Side-chain swaps in a minibinder against the toxin RelG

Target, RelG from Actinomycetes: MSEAKVVLLPEARDDLEDLDGAAQKIVLKGLLKLRSEPAQRGAPLGSRRTGNLTGLRKLVVGNRDYRIVYDVQDDGTIVVVWVIGRRADDEVYRLAVARLETYTGDRRKRAILRQILDTAWGR

Starting minibinder, 78 residues: SPASASSSAASSSPAERAERARVRIEAEEILRESERRGGPNSEETRELALVRASFDIDNFPAEQIRRLIENFRRAARQ

Folding the sequences together gives this model.
């Protein structure tokens, strides 16, 4: 099975830059794990009351200190990372929802995401 | 809009591509030196190979790769 391509959204790149170096190493190890079987890793992101309204997944790393929130594209070949954050699941969920709303509602953000996906697919 | 968002807009600017190329060369040299010192299976060599693998993560920033390298070196000295 071939490896999936892992891509950080600009906002997730900014999230990573805000962590200290030890945390960045922990997160990098998690990002590299998402290259294999990303749809089977982690858990759906959501709440028990509302379910997973985002369609995103989370991977918990670093003795449960950090979350990587990601989306697995259609055939499992591309992983888009939406959020990287410390531990609070509700904070990570709210940030993911806010970013999804921005990327659906803002023409420039939609174009950025399209270009990221096109580049990842080799188009 | 906040944006002059220095870091988020141009993941592939010419300047950043050049910096990634320089950082990649540096990481390869550091990894080779580590392999010579302790072999391919030492903890330092495995940690540095992880840093080099970060180039497989699209849009992973070159500055953060430099920070990871420096943190490995600092930790190894202690």
């Amino acid at each position: 099975m071939s490896e999936a391509k892992v891509v950080l959204l600009p906002e997730a790149r900014d999230d990573l830059e805000d962590l200290d170096g030890a945390a960045q190493k922990i997160v990098l190890k998690g990002l590299l794990k998402l290259r294999s079987e990303p749809a089977q890793r982690g858990a759906p992101l959501g709440s028990r009351r509302t379910g997973n309204l985002t369609g995103l997944r989370k991977l918990v790393v670093g003795n449960r200190d950090y979350r990587i929130v990601y989306d697995v594209q259609d055939d499992g070949t591309i992983v888009v990372v939406w959020v990287i954050g410390r531990r609070a699941d509700d904070e990570v969920y709210r940030l993911a929802v806010a970013r999804l709303e921005t990327y659906t509602g803002d023409r420039r953000k939609r174009a950025i995401l399209r270009q990221i996906l096109d580049t990842a697919w080799g188009r | 809009s906040p944006a002059s968002a220095s870091s988020s807009a141009a993941s592939s600017s010419p300047a950043e591509r050049a910096e990634r190329a320089r950082v990649r060369i540096e990481a390869e040299e550091i990894l080779r030196e580590s392999e010579r010192r302790g072999g391919p299976n030492s903890e330092e060599t495995r940690e540095l190979a992880l840093v080099r693998a970060s180039f497989d993560i699209d849009n992973f920033p070159a500055e953060q790769i430099r920070r990871l390298i420096e943190n490995f070196r600092r930790a190894a000295r202690q």

The site on RelG centered on a strand, K5 to L8, and a largely helical stretch from R13 to R35, with Q115, I116, A120 and R123 contributing from near the C terminus. It mixed hydrophobic residues, including V6, L8, L16, L28, L31 and L32, with polar and charged ones. All structures and outcomes were computed rather than measured, with binding judged from predicted complexes. Each variant was made from, and compared with, the best design so far, called the template.

The model output for Q64->T showed greatly improved binding to the target. The starting design had no reliable placement on RelG, whereas the variant docked with T64, in the binder's third helix, against target Q24. The short, branched threonine may have fitted better than a long glutamine, although there were no earlier contacts to compare. This variant became the template.

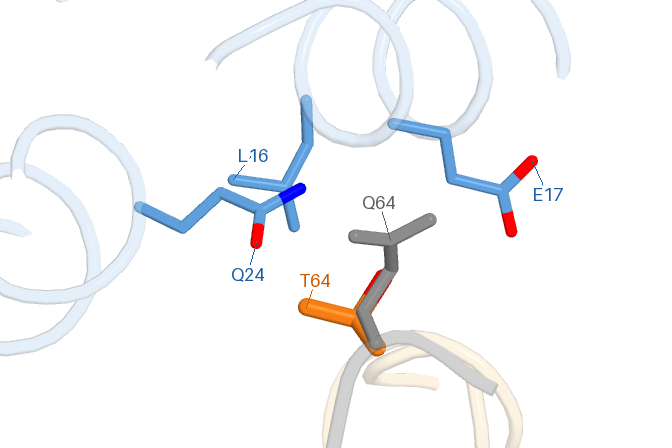
Q64->T beside target L16, E17 and Q24, with the old side chain gray, the new one orange and target residues blue. Throughout, dashed lines are the polar contacts of just the one model drawn; some don't hold up in repeat predictions, and the text doesn't count them.

With N59->I in place, the target was predicted to be engaged far worse than by the template. N59, in the binder loop between the second and third helices, had rested on target V7 and L8, hydrogen bonded to the L8 backbone, and used its own backbone to bond with R13. Isoleucine has no side-chain hydrogen bonding group, and the variant found no dependable binding position.

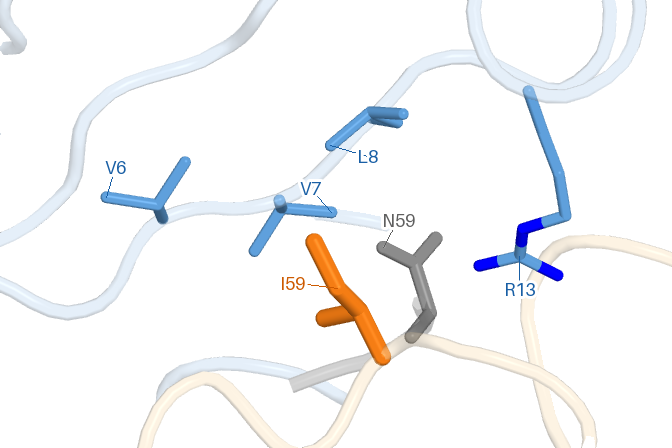
N59->I near target V6, V7, L8 and R13.

In the N59->W variant, the modelled association was far weaker than in the template, again without a convincing placement. Since both a medium and a large hydrophobic residue failed here, the position probably needed a small amide able to bond with the target strand. N59 was retained.

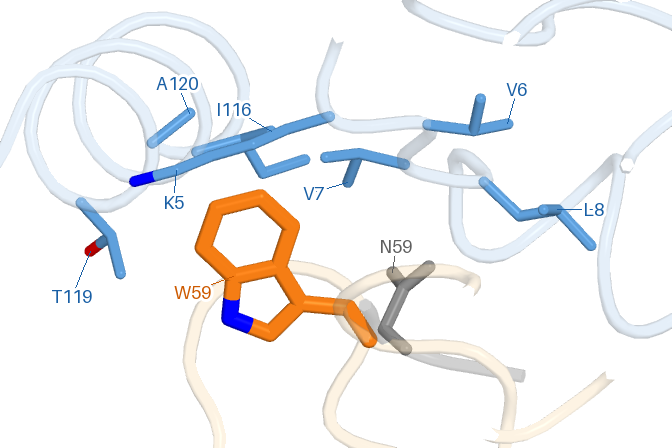
N59->W with target K5 to L8, I116, T119 and A120.

The I57->P variant was predicted to be a much weaker binder than the template. I57, in the same binder loop, had nestled among target V6, L31, L32 and R35, and with proline the docking became uncertain. Proline offers less hydrophobic reach and constrains the backbone, and either could have contributed.

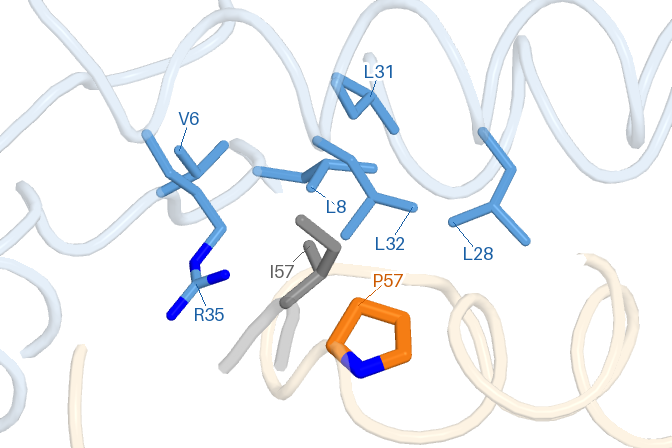
I57->P, overlaid on the template's pose, among target V6, L8, L28, L31, L32 and R35.

Modelling S11->T + I57->W gave severely impaired binding. S11, in a loop near the binder's N terminus, had only grazed target Q115, while I57 had occupied the hydrophobic patch. No trustworthy complex remained. An oversized tryptophan was the likelier cause, but the swaps were not tested separately.

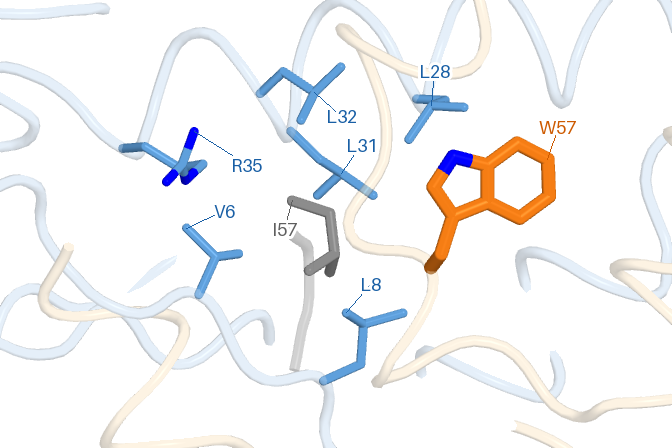
I57->W, overlaid on the template's pose, among target V6, L8, L28, L31, L32 and R35.

With S54->A in place, the target was expected to be engaged better than by the template. This position in the binder's second helix lay against target L28 both before and after. Alanine favors a helix and spares the leucine a polar neighbor, which plausibly helped. Elsewhere, binder D58 gained a salt bridge to target K5, while binder L50 lost contact with target K25 and L28. The swap was carried forward.

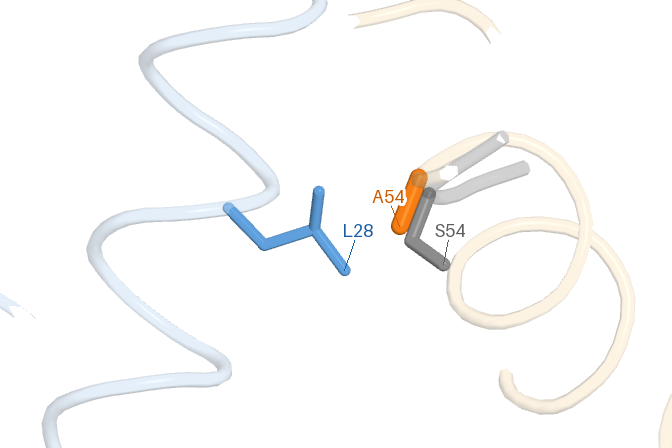
S54->A beside target L28.

In the E63->S + F72->Q variant, the predicted association was stronger than in the template. Both swaps lay in the binder's third helix. E63 had held a negative charge close to target E17, which the neutral serine merely brushed. F72 had made no lasting contact, and glutamine just reached target K25. Relief of charge repulsion was a reasonable explanation, though neither swap could be credited alone. Both entered the template.

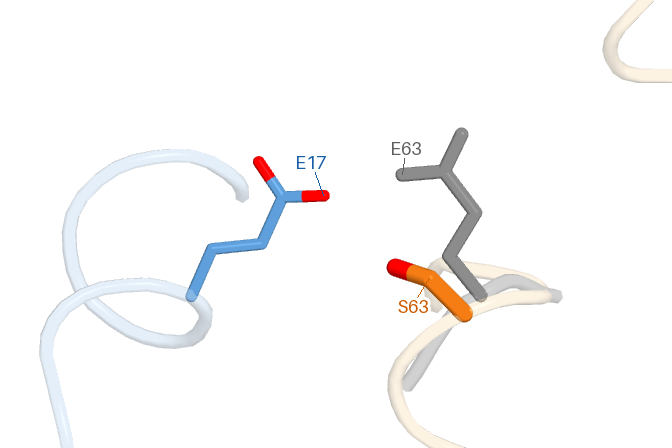
E63->S beside target E17.

The T64->N variant was computed to be a weaker binder than the template. Asparagine kept the packing against target Q24 and added a hydrogen bond to it, but binder P61 drew away from target L16, and binder L68 from target G21. A new hydrogen bond need not be a net gain, because both partners must give up bonds to water.

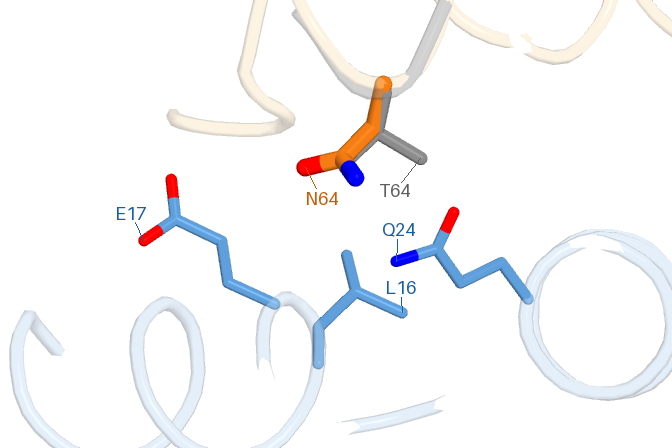
T64->N near target L16, E17 and Q24.

For R67->H + L68->K, the model indicated greatly impaired binding. In the binder's third helix, R67 had hydrogen bonded to target Q24 and the L19 backbone, whereas the shorter histidine held no consistent contact. L68 had lain against target G21 and K25, and lysine exchanged that packing for a hydrogen bond to the G21 backbone. Either loss could have mattered, and new contacts by binder L50, N59 and S63 did not compensate.

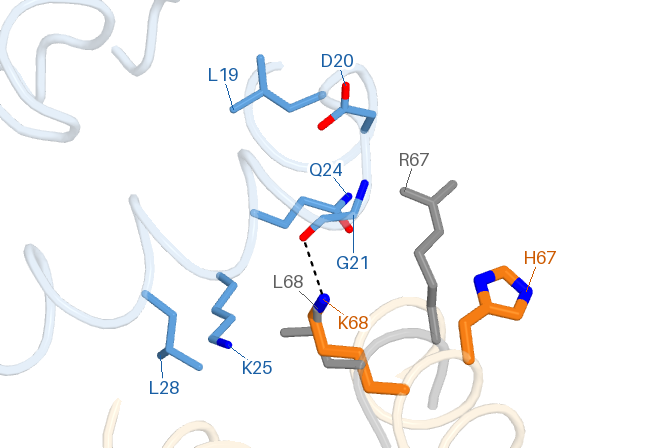
R67->H + L68->K with target L19, D20, G21, Q24, K25 and L28.

With A10->S + L50->R in place, predicted engagement was about as good as with the template, which was kept. Binder loop position 10 skimmed target Q115 and I116 with either residue. In the second helix, L50 had leaned on target K25 and K29, while arginine lay against K29 and L32, its charge close to that of K29. Packing by the long arginine chain may have offset the repulsion.

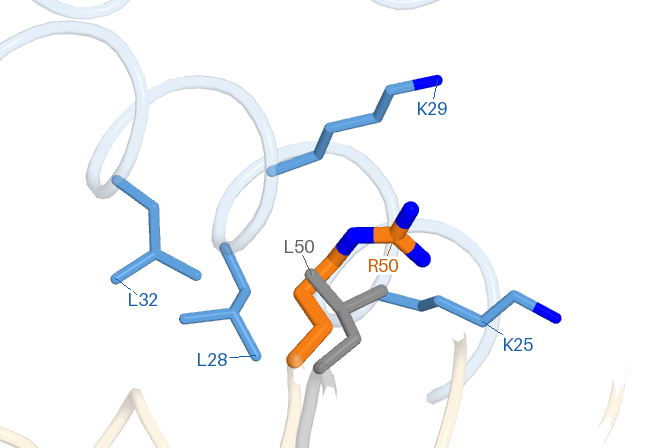
L50->R near target K25, L28, K29 and L32.

In the A53->D + T64->Y variant, the computed association was far weaker than in the template. Position 53, in the binder's second helix, still touched target L32, but now set a charge against a hydrophobic side chain. Tyrosine stayed against target Q24 and hydrogen bonded to the backbone of Q24 and K25, while binder R67 lost its bond to target L19 and binder L68 left target G21. The misplaced charge, the bulky ring or both could have been responsible.

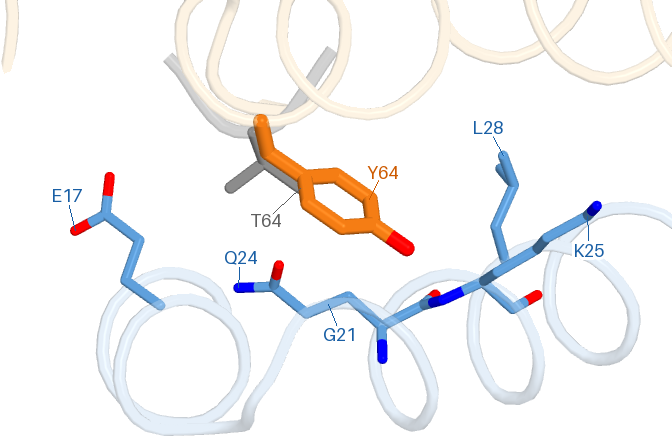
T64->Y with target E17, G21, Q24, K25 and L28.

The S6->E variant was essentially no different from the template in predicted binding, and was not adopted. Neither residue at this binder loop position kept in touch with RelG. Elsewhere, binder D56 traded its salt bridge with target R35 for packing and a backbone hydrogen bond, and the links from binder D58 to target K5 (a salt bridge) and binder R67 to target L19 disappeared, apparently at little net cost.

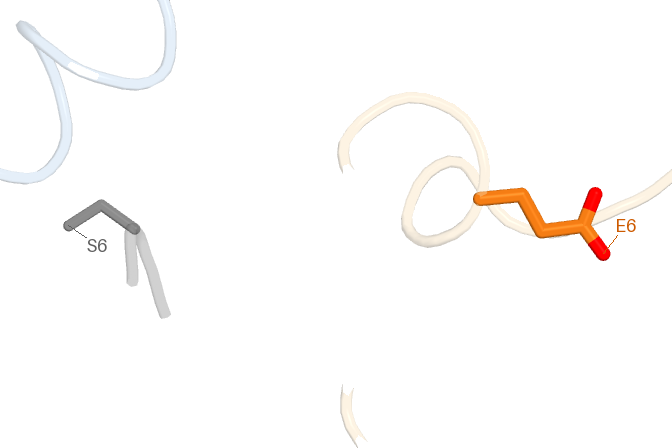
S6->E, with the template overlaid on the variant's pose and no target residue near enough to draw.

The model output for E16->V showed practically unaltered binding. E16, in the binder's first helix, had formed a salt bridge with target R13, and valine made no regular contact in its place. The bridge thus seemed dispensable, as ion pairs exposed to water often are. The template kept E16.

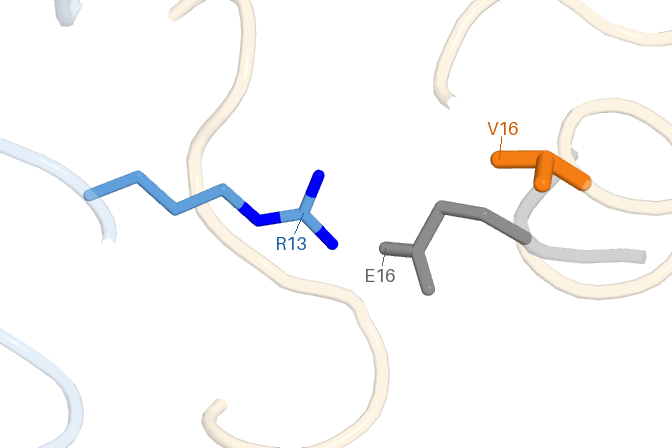
E16->V beside target R13.

With I57->Y + F60->M in place, modelled engagement was far worse than with the template. In the binder loop, I57 had contacted target V6, L8, L31 and L32, and F60 had covered L16, L28 and L31. The variant could not be docked with confidence. Tyrosine's bulk and methionine's lack of a ring could not be disentangled, but every variant that replaced I57 had lost its placement, suggesting a close requirement for shape.

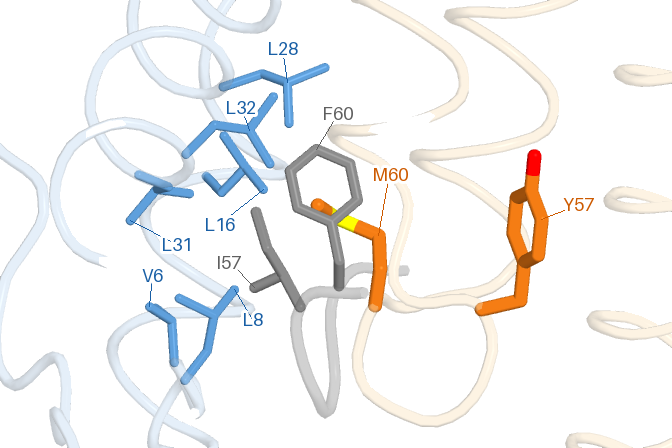
I57->Y + F60->M, overlaid on the template's pose, among target V6, L8, L16, L28, L31 and L32.

In the T64->Q variant, the predicted association was much weaker than in the template. The restored glutamine touched target E17 and Q24 and hydrogen bonded to Q24, while binder R67 lost its bond to target L19 and binder L68 its contact with target G21. As with asparagine and tyrosine, extra hydrogen bonding accompanied a poorer result, so threonine's compact shape probably mattered more.

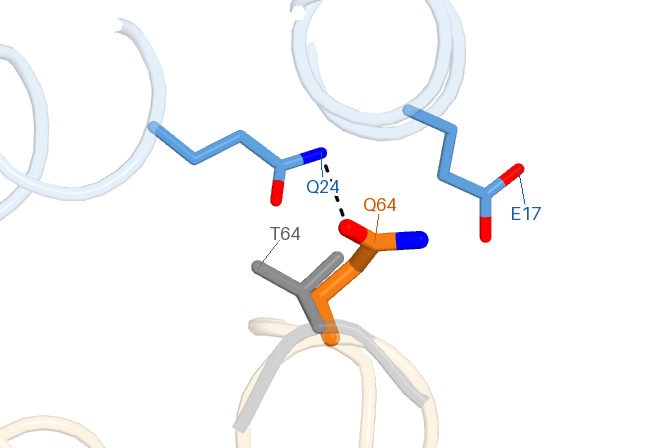
T64->Q near target E17 and Q24.

The D58->M + L68->M variant was expected to bind about as well as the template, which stayed unchanged. At binder loop position 58, methionine gave up salt bridges to target K5 and R123, kept the packing on K5 and V7, and reached T119 and A120. Its backbone still hydrogen bonded to the backbone of target V6 and L8, which may explain the tolerance. At binder position 68, packing shifted from target G21 and K25 to Q24 and L28, and binder R67 lost its bond to target L19. Losing the G21 and L19 contacts was therefore not enough to explain the poorer results at position 64.

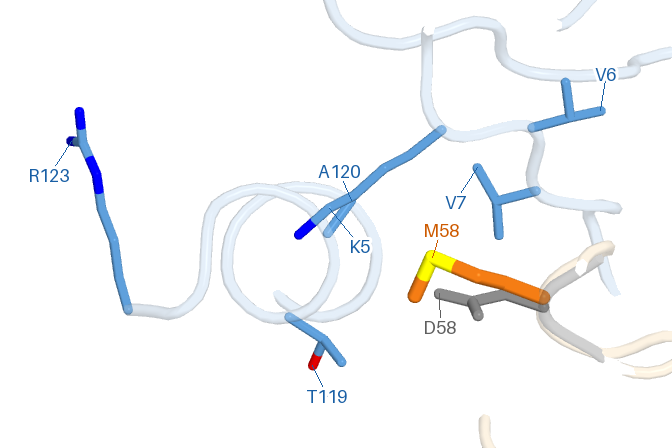
D58->M with target K5, V6, V7, T119, A120 and R123.

The best design carried S54->A + E63->S + Q64->T + F72->Q. It had a confidently modelled interface and was predicted to bind far better than the start.

Final sequence: SPASASSSAASSSPAERAERARVRIEAEEILRESERRGGPNSEETRELALVRAAFDIDNFPASTIRRLIENQRRAARQ

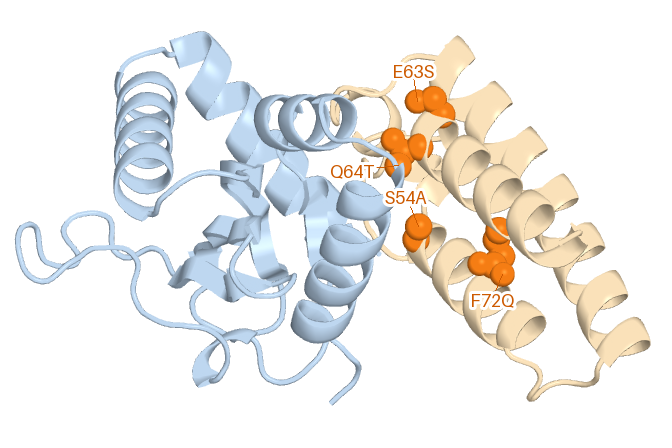
The final complex, with the target pale blue, the binder pale orange and side chains that differ from the start as orange spheres.

Overall, the predictions favored a binder that laid its loop, residues 57 to 61, along the RelG strand and across the neighboring hydrophobic patch. This meant isoleucine at 57, a small hydrogen bonding asparagine at 59, and backbone pairing at 58, where the side chain could vary. Binder F60 and P61 extended the packing, and R67 and L68 met the target around L19 to K25, although none of these was tested alone. Beside the loop, the predictions preferred small residues: alanine at 54 against target L28, threonine at 64 against target Q24, and probably an uncharged residue at 63 near target E17. Binder positions 6, 10, 16 and 50 tolerated the swaps tried. The changes to avoid were proline or large rings at 57, hydrophobic replacements at 59, longer side chains at 64 even when they added hydrogen bonds, and possibly a charge at 53 against target L32.